User: The target is a DUF6252 family protein from Mucilaginibacter. Its site mixes aromatic and aliphatic side chains on strands with nearby charges. How does a helical minibinder cover the greasy parts while satisfying the polar ones?

Target: MKKNLLLLSVLFLFLTACGKKDCCVMPKQPFITAEKNSAHWTADPTSSTLVGDTVAIFGTNFSTTLEETLTLQFKASAPGKYTLKGKQAWYYNTIGRDVIVSEYQLDDTFANSVEITAFNKDSNVIAGTFSVKLKHTYPSDKPASLQFLNGKFQIQLHKYK

Starting binder: RDPVRIRGMSMADYIMMIIGLMPESQARRIRRFLRRMSRRRLELRQLEQAESDSDSERRRRQLRLQLEEDEEEMDRIEEELVRAWRRRLRRR

Modelled complex:
Amino acid sequence: MKKNLLLLSVLFLFLTACGKKDCCVMPKQPFITAEKNSAHWTADPTSSTLVGDTVAIFGTNFSTTLEETLTLQFKASAPGKYTLKGKQAWYYNTIGRDVIVSEYQLDDTFANSVEITAFNKDSNVIAGTFSVKLKHTYPSDKPASLQFLNGKFQIQLHKYK
Amino acid sequence: RDPVRIRGMSMADYIMMIIGLMPESQARRIRRFLRRMSRRRLELRQLEQAESDSDSERRRRQLRLQLEEDEEEMDRIEEELVRAWRRRLRRR
């Protein structure tokens, strides 16, 4: 009885102490995740940038023998839903981060979108969700597709310029 | 490599971003050029991993010369793109 009250009191003090200084600013690891063709997918968003009003989200993954990059590119200045088409998304594989060996472009027959749920213009932190489908375009001849569903991100954008 | 790290992206990532901002005809031209350069780089990497002989050494040398020319052309393309992009951002 008394020991349980002391544990609750100590836990309560920890919770209230987080409000005094910047100690409650927990470092948030930037992330991008999705279900890529129904498999859990994670990527490194460090290259993501803001150029004027254009957000360019990059998710890279080097855990396989072929490097992969998903890009989403759109104009945005506020939370909201953004439809993507044409050149606004790419997926490509590289070797040595410079040799492109395959490319996928957006499949415009799919309802491709990004929803921004938070956009802090002072810190350039952006959070949201996405859902895109891409079709293979290079090298030619292979009918293949990629779906990135239930995409989620929280990203520190590098402000370019 | 350091200029790419300062920007937070590889050269491939940077170029793919820029062609996304361009008219389709210009984007197709640059994409064709990148694919050709990537094929040459891939062949060179494969030859460098294989056993060396006189034929493969001659092909490697040819590819390196072609890639030097490709890199010079890439620099010219990038300069053209940056200038065109800056002109579009400046208002009259």
């Amino acid at each position: 009885m008394k020991k349980n009250l002391l544990l609750l009191s100590v836990l309560f003090l920890f919770l209230t102490a987080c409000g005094k200084k910047d100690c409650c600013v927990m470092p948030k690891q930037p992330f991008i995740t999705a279900e890529k063709n129904s498999a859990h997918w994670t990527a490194d968003p460090t290259s993501s940038t803001l150029v004027g009003d254009t957000v360019a989200i990059f998710g890279t993954n080097f855990s396989t023998t072929l490097e992969e990059t998903l890009t989403l590119q759109f104009k945005a200045s506020a939370p909201g839903k953004y439809t993507l088409k044409g050149k606004q998304a790419w997926y490509y594989n590289t070797i040595g981060r410079d040799v492109i060996v395959s490319e996928y472009q957006l499949d415009d027959t799919f309802a491709n979108s990004v929803e921004i749920t938070a956009f802090n213009k002072d810190s350039n932190v952006i959070a949201g969700t996405f859902s895109v489908k891409l079709k293979h375009t290079y090298p030619s001849d292979k009918p293949a597709s990629l779906q990135f569903l239930n995409g989620k991100f929280q990203i520190q954008l590098h402000k370019y310029k | 490599r350091d200029p790419v790290r300062i920007r937070g992206m590889s050269m491939a990532d940077y170029i793919m971003m820029i062609i996304g901002l361009m008219p389709e005809s210009q984007a197709r031209r640059i994409r064709r050029f990148l694919r050709r350069m990537s094929r040459r780089r891939l062949e060179l990497r494969q030859l460098e991993q294989a056993e060396s002989d006189s034929d493969s050494e001659r092909r490697r040398r040819q590819l390196r010369l072609q890639l030097e020319e490709d890199e010079e052309e890439m620099d010219r393309i990038e300069e053209e793109l940056v200038r065109a992009w800056r002109r579009r951002l400046r208002r009259r």

Advisor: It needs both shape and charge to match. Initially, binder helix 1 lies against the target's Phe58, Trp90 and Tyr92, while helix 2 meets Val99, Ile100 and the acidic Asp98 and Glu103. All structures here are predicted, and every outcome is computed from their interfaces rather than measured.

User: What does A27G+R86Y do?

Advisor: It ties with the starting design in silico, so that remains the reference. Binder Ala27 only grazes target Lys87, and neither Gly27 nor either residue at 86 holds a steady contact. Binder Arg88 gains a hydrogen bond to target Thr54, without evident benefit.

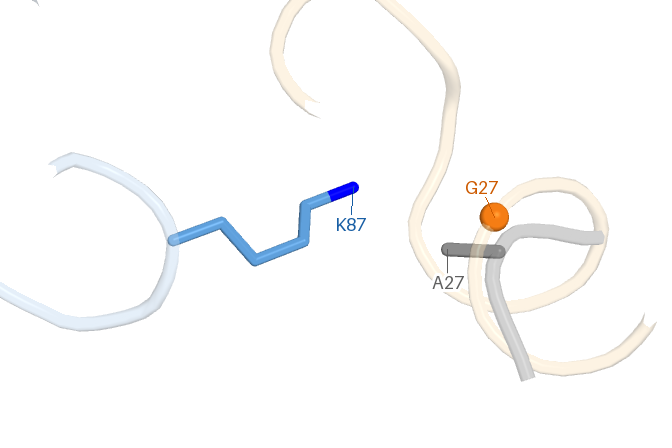
A27G beside target Lys87, with the old side chain gray, the new one orange and target residues blue. These views use one predicted model apiece and draw its polar contacts as dashes; the text goes by what most predictions agree on, which may be fewer bonds.

User: And R7Y, in the opening loop?

Advisor: Performance is about level, and the swap is dropped. Binder Arg7 has no lasting partner, and tyrosine merely brushes target Thr46 and Ser47, probably burying too little to matter.

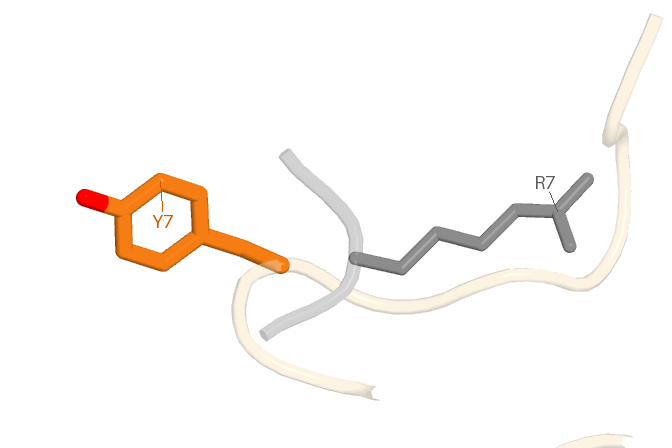
R7Y, with the old binder laid onto the new pose and no target residue close enough to draw.

User: What about I19P, in helix 1?

Advisor: This design underperforms badly in silico and is discarded. Binder Ile19 only skims target Lys87, yet with proline the complex cannot be placed reliably. Proline lacks a backbone amide hydrogen, so it may disrupt a helix that carries much of the interface.

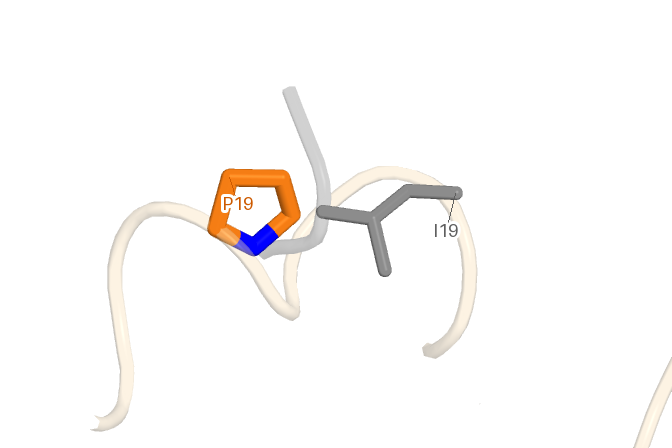
I19P, with no target residue close enough to draw.

User: How does R41K fare in helix 2?

Advisor: It outperforms the reference in silico and replaces it. Binder Arg41 rests on target Val99. Lysine keeps that contact and also lies against Asp98, forming a salt bridge, while binder Leu34 gains contact with target Ile100. Since the charge is unchanged, the slimmer side chain probably fits this spot better.

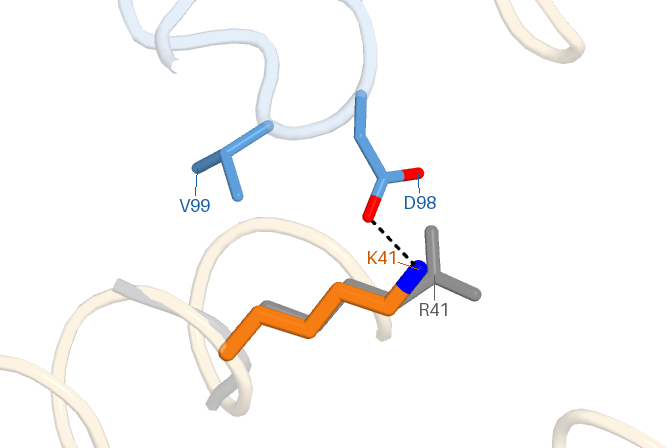
R41K with target Asp98 and Val99.

User: What comes of W85A+R92N, toward the binder's tail?

Advisor: Little changes in silico, and neither swap is kept. Binder Trp85 touches target Val51 and Tyr160, contacts that alanine gives up, while position 92 has no steady partner either way. The big ring appears dispensable.

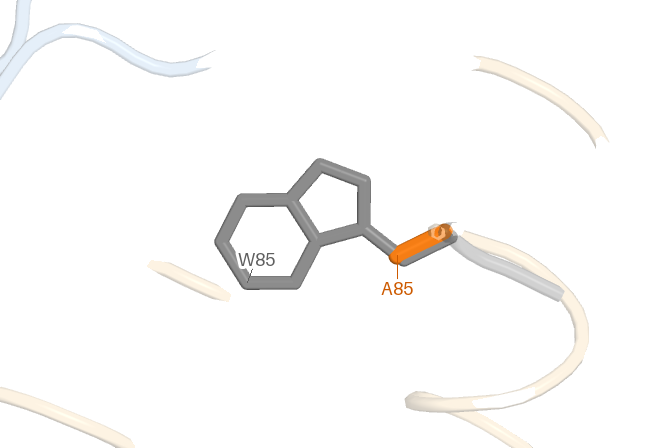
W85A, with the old binder laid onto the new pose and no target residue close enough to draw.

User: And M9V, just before helix 1?

Advisor: Valine underperforms in silico, so methionine stays. Both touch target Ser47, leaving the loss unexplained by contacts. A short, branched side chain may simply follow this surface less well.

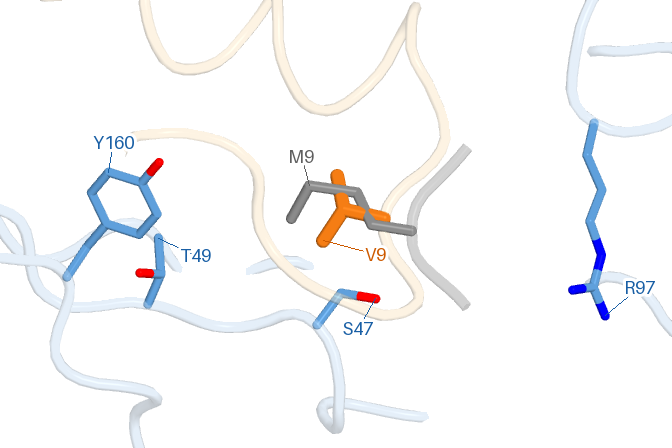
M9V with target Ser47, Thr49, Arg97 and Tyr160.

User: What happens with I19R?

Advisor: It comes out even and is not adopted. In the reference, binder Ile19 hydrogen-bonds to target Lys87 through its backbone. Arginine instead leans on Trp90 and forms a salt bridge with Glu103. The pose shifts, bringing binder Met11 against target Asp98, and binder Ile15 and Met16 against Ile100. However, binder Met22, Leu34 and Arg35 lose their respective links to target Lys87, Ile100 and Glu103, so gains and losses seem to cancel.

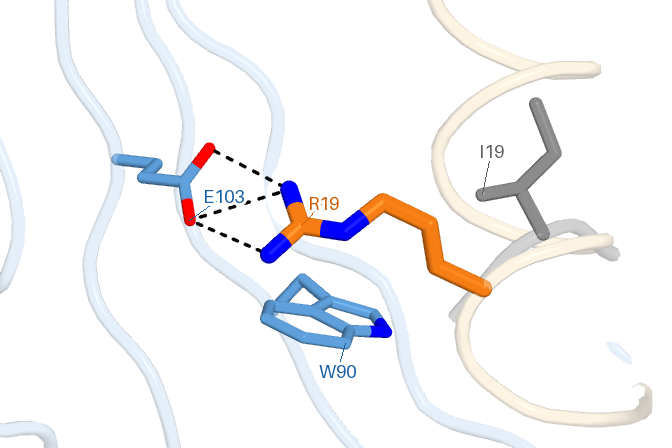
I19R with target Trp90 and Glu103, the old binder laid onto the new pose.

User: How about G20N+L42Y?

Advisor: The pair underperforms by a wide margin in silico and is set aside. Binder Gly20 hydrogen-bonds to target Lys87 through its backbone, whereas asparagine presses against that residue and bonds to its backbone. At binder position 42, tyrosine settles on target Ile95, which leucine barely reaches. Meanwhile binder Met22 loses its bond to Lys87, and binder Leu34 and Ser38 stop nestling against target Ile100. Added bulk may pry the helices away, though neither swap can be blamed alone.

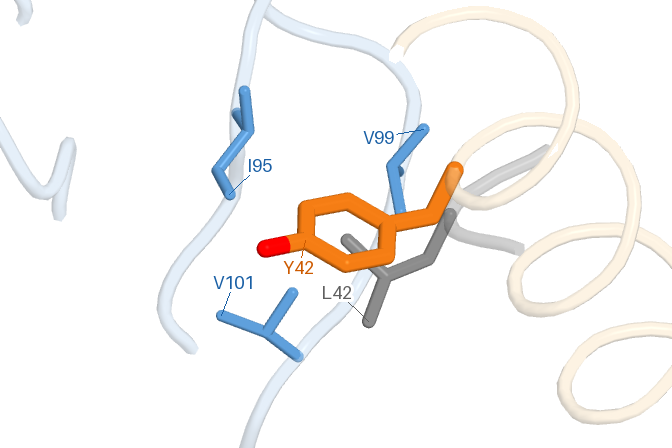
L42Y with target Ile95, Val99 and Val101.

User: What does V4G+D13R give?

Advisor: It heavily underperforms the reference in silico, so both swaps are dropped. Binder Val4 touches and hydrogen-bonds to target Tyr160, while binder Asp13 sits against target Phe58 and Tyr92, bonding to the latter. After the swaps, no dependable arrangement emerges. Replacing a short acid with a long cation is a plausible cause, but glycine could also loosen the loop.

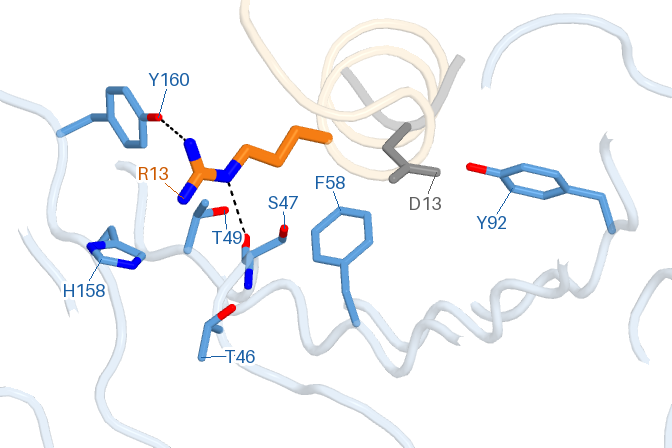
D13R amid target residues including Phe58, Tyr92 and Tyr160.

User: And M9Y?

Advisor: In silico, tyrosine underperforms, and the reference stands. It adds target Thr46 to methionine's Ser47 contact, but the pose moves. Binder Arg92 gains a salt bridge with target Asp53, while binder Leu34 leaves target Ile100. With valine also worse, methionine's flexible, unbranched chain may be what suits this position.

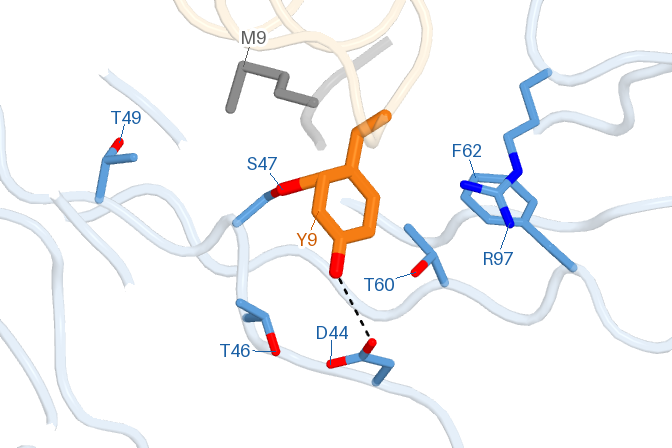
M9Y amid target residues including Thr46, Ser47 and Phe62.

User: What about R35H, in helix 2?

Advisor: This design outperforms in silico and becomes the reference. Binder Arg35 forms a salt bridge with target Glu103 and touches Tyr138. Histidine retains the Tyr138 contact and hydrogen-bonds to Glu103 instead. A compact polar ring may suit the space between an acid and an aromatic better than a long cation.

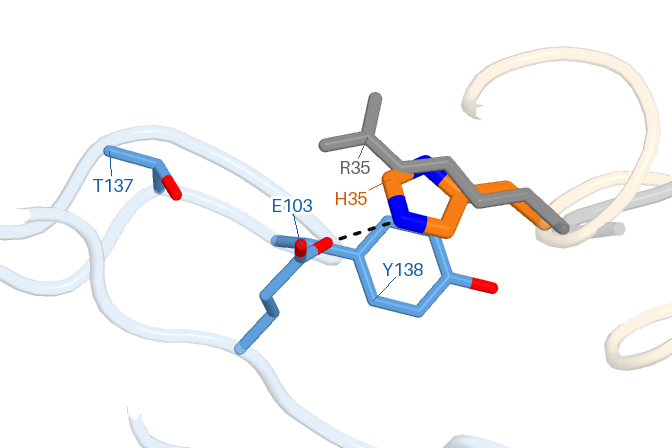
R35H with target Glu103, Thr137 and Tyr138.

User: How does E24Y+L89E compare?

Advisor: The result is a draw, so neither carries forward. Binder Glu24's salt bridge with target Lys87 becomes a glancing tyrosine contact, and position 89, previously unengaged, just reaches target Lys161. Binder Val4 and Met16 gain backbone bonds to target Tyr160 and Gln73, respectively. Binder Met17 meets target Thr49, while binder Met9 leaves target Phe58. These changes may offset one another.

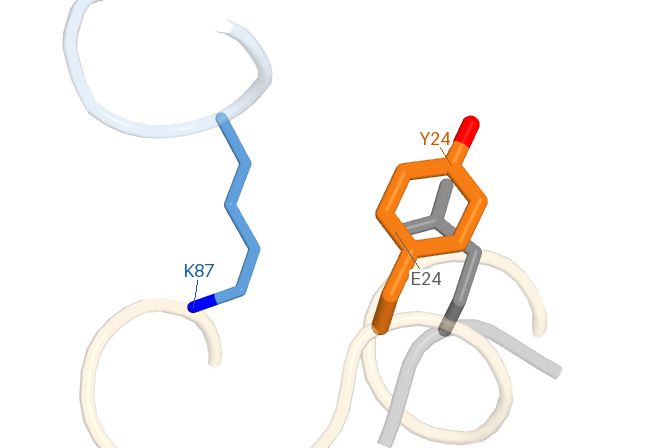
E24Y beside target Lys87.

User: And M16K+W85A?

Advisor: Together they outperform the reference in silico, and both are kept. Binder Met16 lies on target Trp90 and Tyr92. Lysine's hydrocarbon stem does likewise, while its amine adds a salt bridge with Glu103. Ala85 again gives up tryptophan's contacts. Binder Ile6 moves from target Thr49 to Ser47, binder Met17 meets Thr49, and binder Val4 bonds to target Tyr160. The earlier tie involving W85A points toward lysine as the contributor, though it is never tested alone.

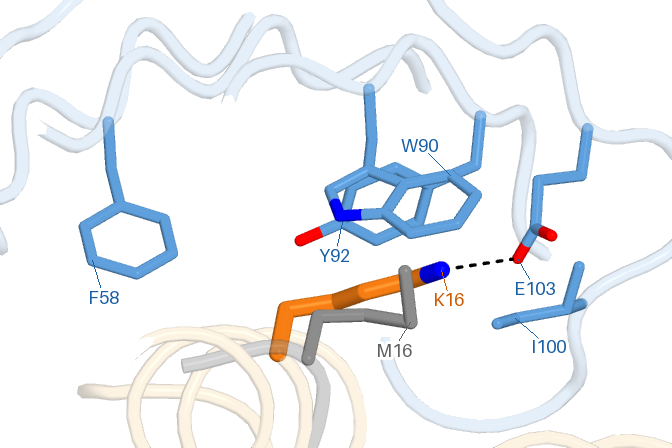
M16K with target Phe58, Trp90, Tyr92, Ile100 and Glu103.

User: What does V4I change?

Advisor: It matches the reference in silico and is left out. Binder Ile4 touches target Tyr160 as valine does, but without the backbone hydrogen bond, suggesting that bond is not essential.

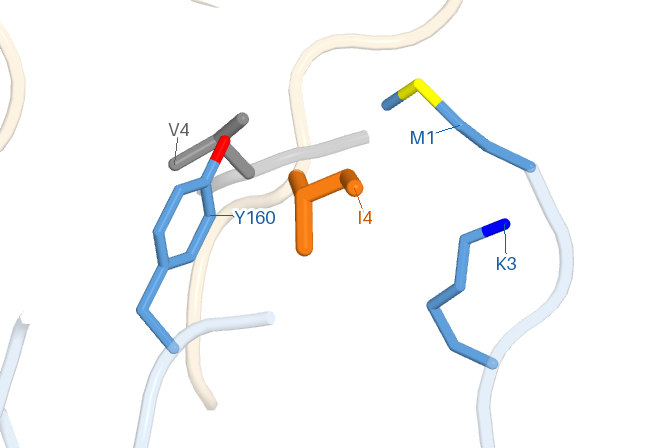
V4I with target Met1, Lys3 and Tyr160.

User: How does I6P+A12L do?

Advisor: It outperforms in silico, giving a new reference. Binder Ile6 contacts target Ser47, His158 and Tyr160, whereas proline keeps only Tyr160 and loses the backbone bond to it. Binder Leu12 extends alanine's contact with target Ile100 to Asp98. Binder Pro3 and Tyr14 now engage Tyr160 as Val4 lets go, with Tyr14 donating or accepting a hydrogen bond. Binder Ser10 loses its bond to target Arg97's backbone. Proline may stiffen the loop and leucine may bury more surface, but their effects cannot be separated.

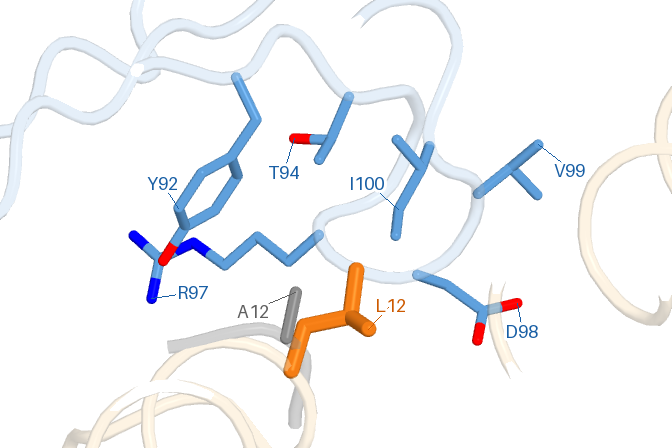
A12L amid target residues including Tyr92, Asp98 and Ile100.

User: Which design is best overall?

Advisor: The one carrying I6P+A12L+M16K+R35H+R41K+W85A. It far outperforms the start in silico, with a confidently predicted interface.

Final binder: RDPVRPRGMSMLDYIKMIIGLMPESQARRIRRFLHRMSRRKLELRQLEQAESDSDSERRRRQLRLQLEEDEEEMDRIEEELVRAARRRLRRR

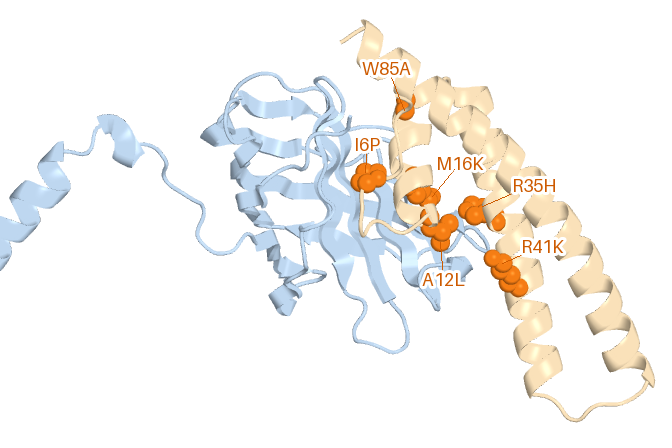
The final complex, with the target pale blue, the binder pale orange and side chains that differ from the start as orange spheres.

User: So what does this target want from a binder?

Advisor: The predictions favor an intact helix 1 across the target's strands, with binder Asp13 bonding to target Tyr92 and binder Met17 covering target Ala56 and Phe58. They favor flexible methionine at binder position 9 and lysine at 41, beside target Asp98 and Val99. Near target Glu103, they favor histidine at 35 and probably lysine at 16. Leucine at 12, against target Ile100, and proline at 6, against target Tyr160, are supported as a pair.

The same predictions disfavor proline at binder position 19, valine or tyrosine at 9, G20N+L42Y and V4G+D13R. Extra contacts seem to offer little when they pull helix 2 away from target Ile100.